# Designing a minibinder against 2-haloalkanoic acid dehalogenase

How does a small helical protein cover a nonpolar patch while accommodating the charges beside it? This site on the 2-haloalkanoic acid dehalogenase from Halobacteria is mostly helical, and it mixes alanines, valine and leucine with polar, acidic and basic side chains. Burying nonpolar surface is generally favorable, but a charged group that loses its water needs a new partner.

Target sequence: MYPHPMTVNAVVFDLDETLAVTTRDRGTLIAEATAVAGGDPIEYATYQDTHHETVTSETRAPIFAAVIDDETVDPGAVADTYRQAVNDALVPVEGATDLLAHLTNGAGYRVGVLTDGPVRAQRSKLDKLGWEEYLDASVVTGALETRKPDPIAFEAILDDLGVGPSEAVYVGDKPEVDVAGAKDAGMAAVQVLYPGGPELHPRADAAIDRDKLRTDLLDVLEEL

Starting design, a 63-residue minibinder: MADFFFDPDGMTLAELNAVFAAIYFFILDEVDDPEERDRLLARFVARMDEIQRRYRERQARRQ

This is the structural model for those sequences.
Amino acid sequence: MYPHPMTVNAVVFDLDETLAVTTRDRGTLIAEATAVAGGDPIEYATYQDTHHETVTSETRAPIFAAVIDDETVDPGAVADTYRQAVNDALVPVEGATDLLAHLTNGAGYRVGVLTDGPVRAQRSKLDKLGWEEYLDASVVTGALETRKPDPIAFEAILDDLGVGPSEAVYVGDKPEVDVAGAKDAGMAAVQVLYPGGPELHPRADAAIDRDKLRTDLLDVLEEL
Amino acid sequence: MADFFFDPDGMTLAELNAVFAAIYFFILDEVDDPEERDRLLARFVARMDEIQRRYRERQARRQ
Repeated sequence: MYPHPMTVNAVVFDLDETLAVTTRDRGTLIAEATAVAGGDPIEYATYQDTHHETVTSETRAPIFAAVIDDETVDPGAVADTYRQAVNDALVPVEGATDLLAHLTNGAGYRVGVLTDGPVRAQRSKLDKLGWEEYLDASVVTGALETRKPDPIAFEAILDDLGVGPSEAVYVGDKPEVDVAGAKDAGMAAVQVLYPGGPELHPRADAAIDRDKLRTDLLDVLEEL
Repeated sequence: MADFFFDPDGMTLAELNAVFAAIYFFILDEVDDPEERDRLLARFVARMDEIQRRYRERQARRQ
């Protein structure tokens, strides 16, 4: 039996650590934003645990409200400061902007983003990067009642793109959330790897180095 | 760049923290050298923590 090639009509990306990164440590940014609002330091791990438990949200304010005990600290102010600090530190992965433009304009793919997080947090990143014009659709799971790896999250972006899962490739860095999630939804999965990042998931259809994202993804898409 | 420190007497805690946020973003936006920016941010955060602590102590004594 020979491989059964797929026809790829859509490419869906994760945002954080796949298309964009921050130039400053997130724990440092949280500590700064909390201190500016008059609060004691927050453990980054505690913030992350609460973030993972928060599904439907507009901003990070509920996350900060859950982890900050001090009634004099406004969790909305912390969320606003942290959002702005993250966006200030946010830069595209090398070649990511050119890749998005090529995929949608030059190569004729439908291009989407599926990203976990609060609505305003993730939408403001796309706005900062100027990427809305390259995307046929984007889904931020803060607008849903679920998140990755739930198939419903992947179905939402596929529906918005007007494609079935067997004609779409998901590109992300996280083994379970992105790779296994996309495979369980019936998509092909390309894992993005970088130093200090997660291990390769055995179900990934391909893997590429993040510092070669633009060139190597195009080659992979032709081979699928 | 000049220090933006001021006397917090007579301010509410919310007003004080809003000024701190404005200074924080000014440093982020205007200091181009990453090493100098990080050093200034560290000094600013340390100073801000001291000012906030003294402010809370004064408010507690007034109660």

All structures and binding outcomes here are computational estimates, and none has been measured. Each trial makes one or more replacements in the working design, the best design so far, and is compared with it.

Trial 1. The Q52R variant, set against the working design, is predicted to be a roughly equivalent binder. In the binder's second helix, Q52 hydrogen-bonds to the backbone of target A35, whereas R52 rests against target G38 instead. Exchanging one contact for another may leave little net difference, and the starting design is retained.

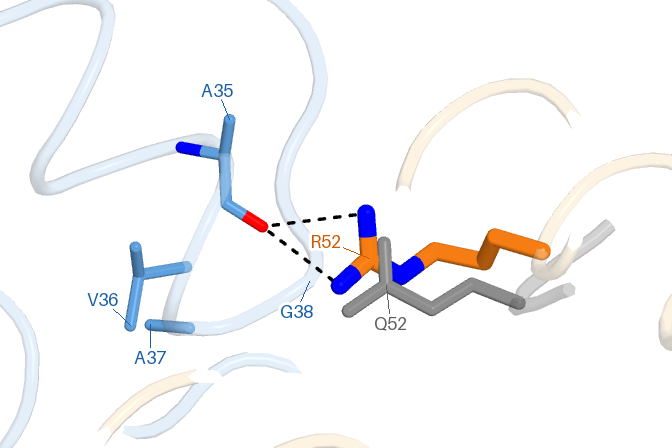
Q52R beside target A35, V36, A37 and G38, with the old side chain gray, the new one orange and target residues blue. The close-ups each come from a single predicted structure, whose polar contacts are dashed; the discussion ignores those that don't recur across predictions.

Trial 2. With D38E in place, the target is predicted to be engaged about as well as by the working design. D38, in the second helix, forms a salt bridge with target R24, while the longer E38 finds no steady partner. The preserved negative charge may be enough here without a fixed bridge. D38 stays.

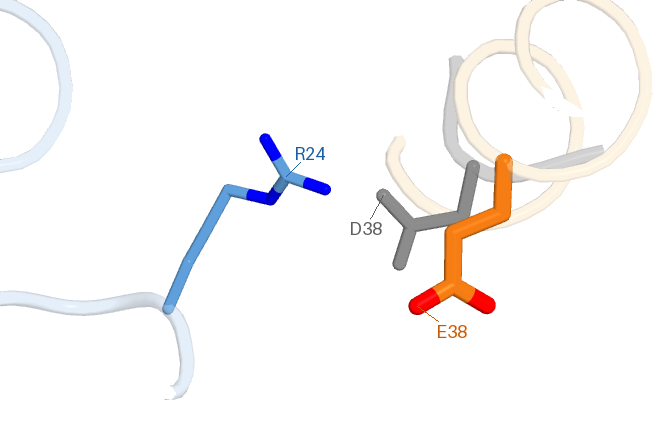
D38E shown with target R24.

Trial 3. F25Q appears, in the model, to impair binding. F25 lies in the first helix, its ring against target T81 and Q84, and the glutamine variant cannot be placed reliably on the target. A flexible amide is probably a poor substitute for that broad nonpolar face, so F25 is kept.

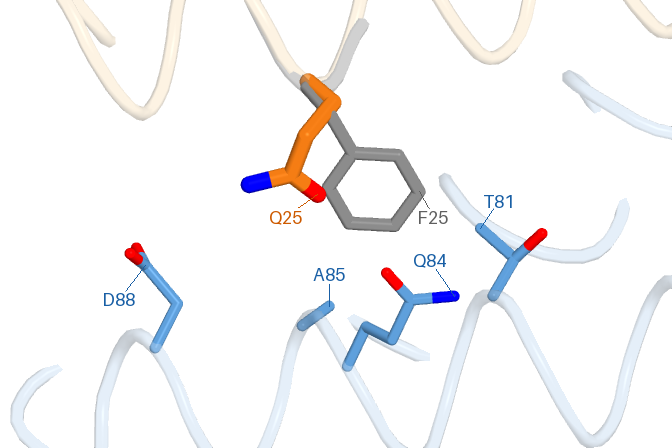
F25Q laid onto the earlier design's pose, with target T81, Q84, A85 and D88.

Trial 4. The V45I variant is predicted to be a stronger binder than the working design. V45, in the second helix, only grazes target A35, whereas I45 packs against target E32. Isoleucine is one carbon larger, and the added reach plausibly closes a gap. Even a charged residue such as glutamate has methylene groups that a nonpolar neighbor can cover. V45I is carried forward.

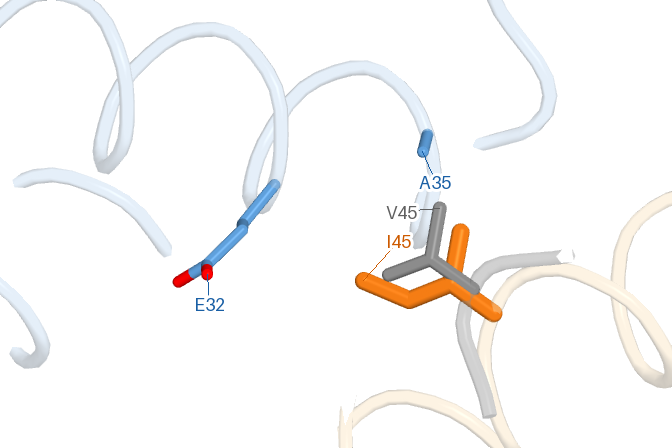
V45I shown with target E32 and A35.

Trial 5. With Q52R in place, now alongside I45, the target is predicted to be engaged better than by the working design. Here Q52 hydrogen-bonds to the backbone of target V36, while R52 bonds to the backbones of both A35 and V36 and lies against G38. Elsewhere, binder R37 gains packing with target R24, and binder R56 loses its hydrogen bond to the target G38 backbone. Arginine's several donors suit neighboring backbone carbonyls. It made no such bonds in trial 1, which suggests that its value depends on the surrounding design. Q52R is adopted.

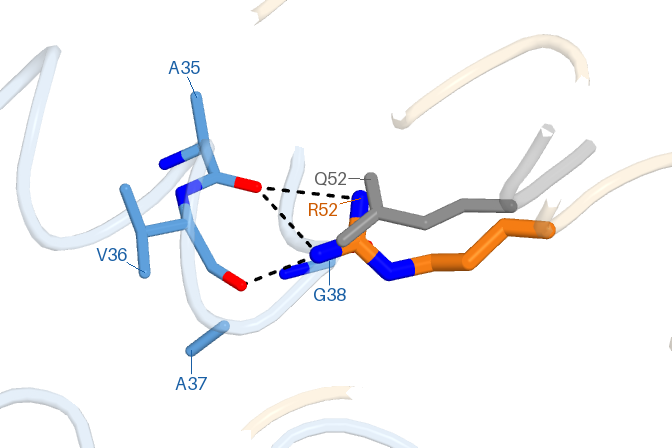
Q52R shown with target A35, V36, A37 and G38.

Trial 6. F20W appears to impair predicted binding. At this first-helix position, both phenylalanine and tryptophan merely brush target V36, so the contacts do not explain the loss. The larger ring may fit less well within the binder itself. F20 stays.

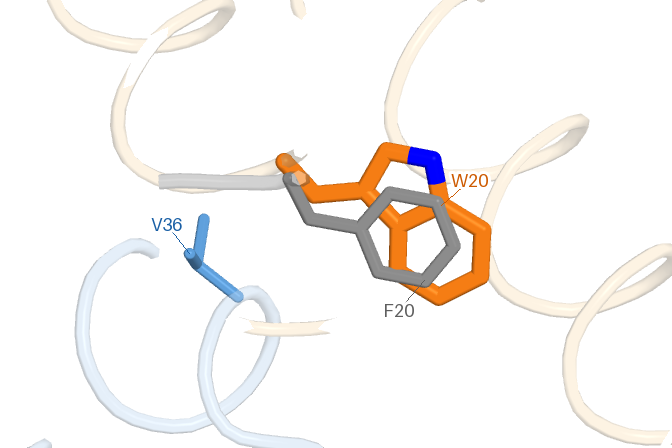
F20W shown with target V36.

Trial 7. The F25Q+M48P variant, set against the working design, is predicted to be a far weaker binder. Beforehand, binder F25 covers target T81, Q84 and A85, and M48 in the second helix meets target V36. Afterward, there is no dependable bound arrangement. F25Q was already unfavorable alone, and proline, which lacks a backbone amide hydrogen, may also disrupt the helix, although its effect is not isolated. Neither replacement is kept.

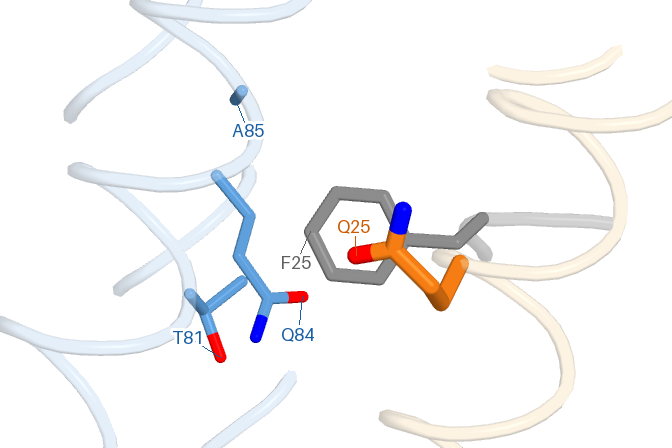
F25Q shown with target T81, Q84 and A85.

Trial 8. With D38Q in place, the target is expected to be engaged worse than by the working design. Binder D38 bridges to target R24 while lying near the like charge of target E32, and neutral Q38 has no lasting target contact. Glutamate also lost the bridge in trial 2, on the starting design, yet was tolerated. Together the results suggest that negative charge matters more here than the exact pairing. D38 is retained.

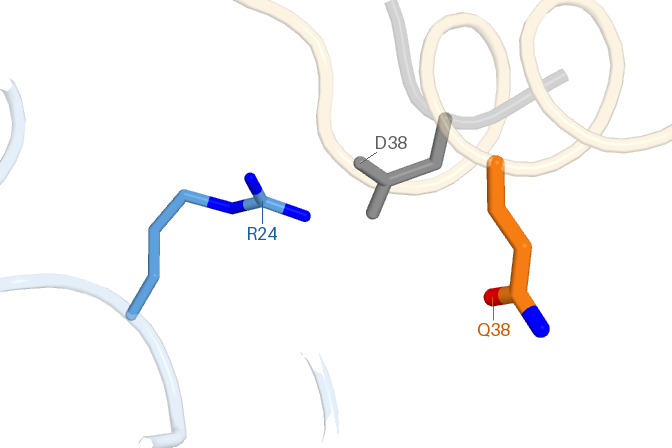
D38Q shown with target R24.

Trial 9. Y24Q appears to impair modelled binding severely. From the first helix, Y24 hydrogen-bonds to target E32 and packs against E32, V36, T81 and A85, spanning both helical stretches of the site. With glutamine, the binder's placement becomes uncertain. An amide can donate a hydrogen bond, but it probably cannot reproduce the ring's reach and packing. Y24 stays.

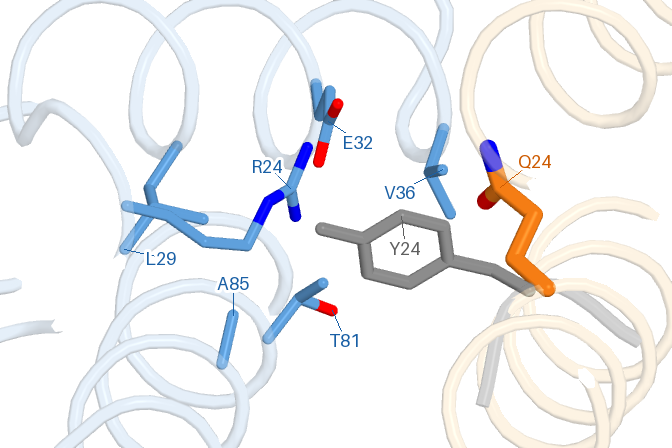
Y24Q laid onto the earlier design's pose, with target R24, L29, E32, V36, T81 and A85.

Trial 10. The F20N variant is computed to be a much weaker binder than the working design. Binder N20, like F20, makes only glancing contact with target V36, so again the interface offers no explanation. Since both a larger ring and a small polar group do worse, phenylalanine may have the size and character needed to support the binder's fold. The replacement is dropped.

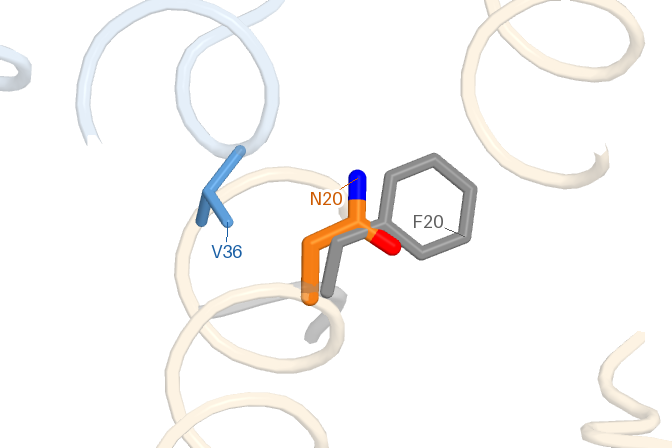
F20N shown with target V36.

Trial 11. With A21I+R37K in place, the target is predicted to be engaged better than by the working design. In the first helix, A21 scarcely reaches target V36 and T81, whereas I21 settles against target V36 and A37. In the second, R37 presses on the similarly charged target R24, and K37 keeps that packing while adding a salt bridge to target D88. Binder L28 also gains contact with target A85 and D88, and binder L41 with target E32, while binder F25 loses target A85. Fuller nonpolar packing and better charge pairing could both contribute, but their shares cannot be separated. Both replacements are carried forward.

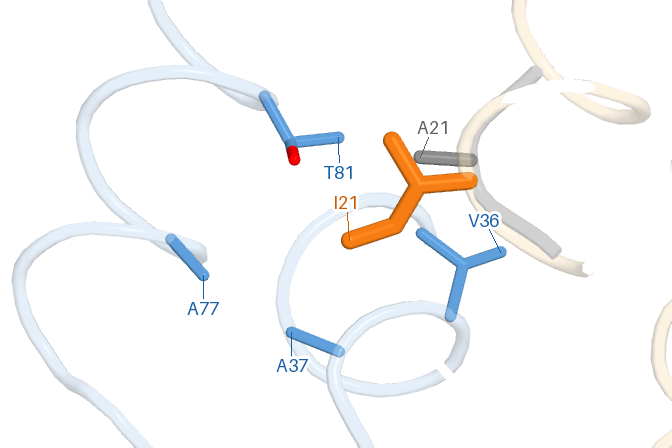
A21I shown with target V36, A37, A77 and T81.

Trial 12. F20L+L28K appears to impair predicted binding greatly. In the first helix, F20 skims target V36 and L28 lies against target A85 and D88, but the variant has no trustworthy pose. Lysine might seem a natural partner for D88, yet it also brings a charge where leucine covers an alanine. Position 20 has been sensitive too, so either replacement could be responsible. Neither is kept.

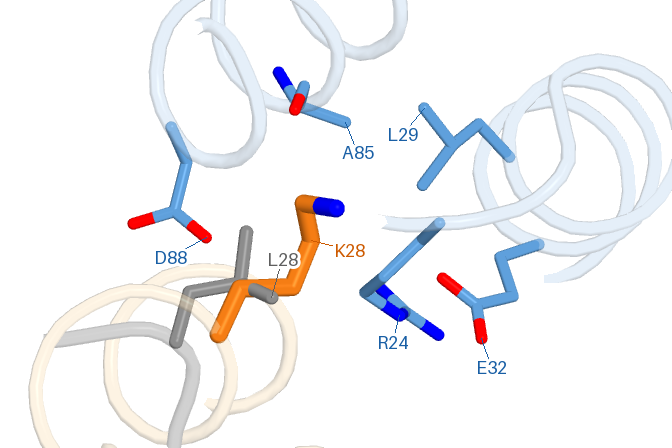
L28K laid onto the earlier design's pose, with target R24, L29, E32, A85 and D88.

Trial 13. The P34Q+R52M variant, set against the working design, is predicted to be a far weaker binder. Well apart along the second helix, P34 touches target T23 and R52 hydrogen-bonds to the backbones of target A35 and V36. Neither new residue holds a steady contact, and methionine's side chain has no donor for those bonds. Binder I21 also loses target A37, while binder K37 and D38 both lose target R24. This spread suggests a wider loosening that cannot be assigned to one replacement. The working design is unchanged.

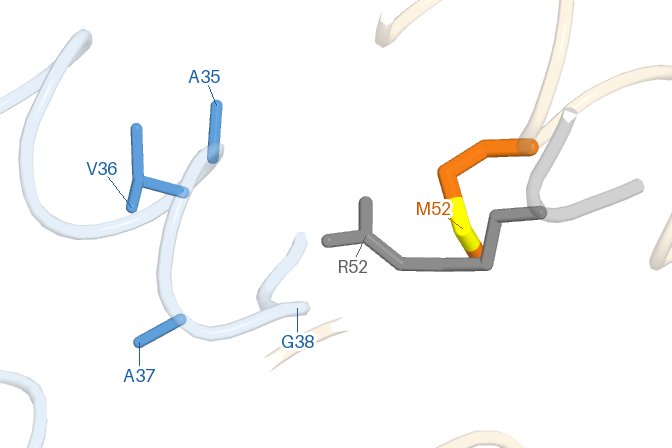
R52M shown with target A35, V36, A37 and G38.

Trial 14. With L28P in place, modelled engagement of the target is far worse than with the working design. Binder P28 gives up leucine's contacts with target A85 and D88. Binder Y24 also loses target A85, and binder K37 loses its bridge to D88. New packing of binder F25 on target A85 and binder I45 on target V36 evidently does not compensate. Proline probably distorts the first helix as well as removing useful bulk, and L28 stays.

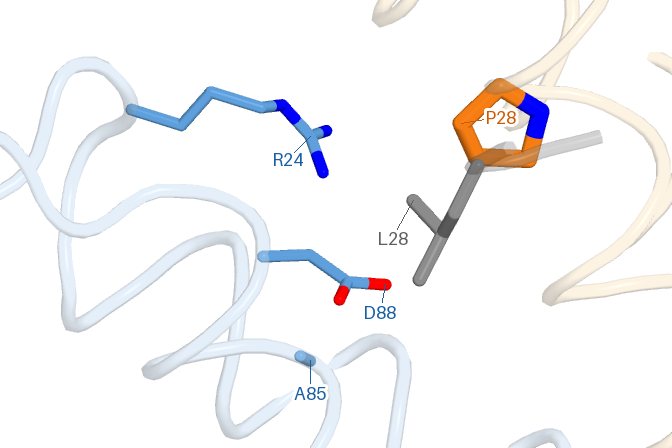
L28P shown with target R24, A85 and D88.

Trial 15. Y24L+K37W appears, by computation, to impair binding sharply. Leucine lacks the hydroxyl that binder Y24 offers target E32 and the ring it lays across the site. Tryptophan lacks the charge with which binder K37, beside target R24, pairs with target D88. Either loss could matter, but the variant cannot be positioned with confidence, and both replacements are discarded.

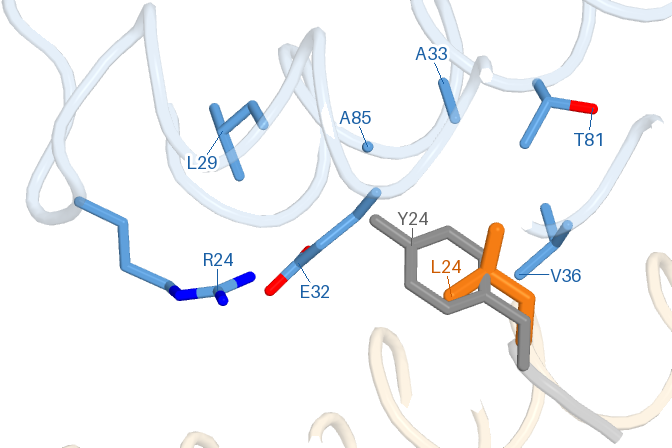
Y24L laid onto the earlier design's pose, with target R24, L29, E32, A33, V36, T81 and A85.

Trial 16. The Y24N variant is predicted to be a much weaker binder than the working design. Binder Y24's hydrogen bond to target E32 and its packing on E32, V36, T81 and A85 give way to an uncertain placement. As with glutamine, hydrogen-bonding ability alone seems insufficient without tyrosine's size and shape. Y24 is retained.

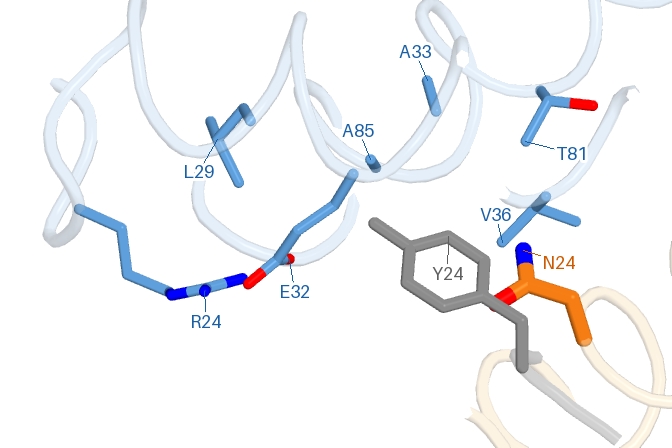
Y24N shown with target R24, L29, E32, A33, V36, T81 and A85.

The best design overall comes from trial 11 and carries A21I+R37K+V45I+Q52R. It is predicted to bind far better than the starting design, and its interface is modelled with confidence.

Final sequence: MADFFFDPDGMTLAELNAVFIAIYFFILDEVDDPEEKDRLLARFIARMDEIRRRYRERQARRQ

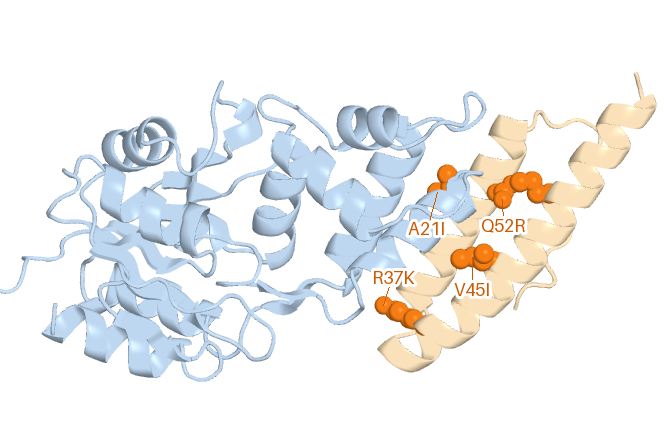
The whole final complex, with the target pale blue, the binder pale orange and side chains that differ from the start as orange spheres.

For this target, the predictions favor a nonpolar binder face built around Y24, whose ring spans the site and whose hydroxyl meets target E32. Around it they favor an aromatic F25 against target T81 and Q84, and aliphatic bulk at binder positions 28 and 45. Binder N17, L41 and M48 add contacts whose individual worth is untested. Isoleucine at 21 and lysine at 37 are favored as a pair, one covering target V36 and A37 and the other pairing with target D88. An acid at binder 38 suits target R24, and with I45 present, arginine at 52 suits the backbone of target A35 and V36.

The predictions disfavor amides in place of the binder's rings at 20, 24 and 25, a neutral amide at 38, and proline at helical position 28 and possibly 48. They also favor leaving binder F20 alone, even though it hardly meets the target.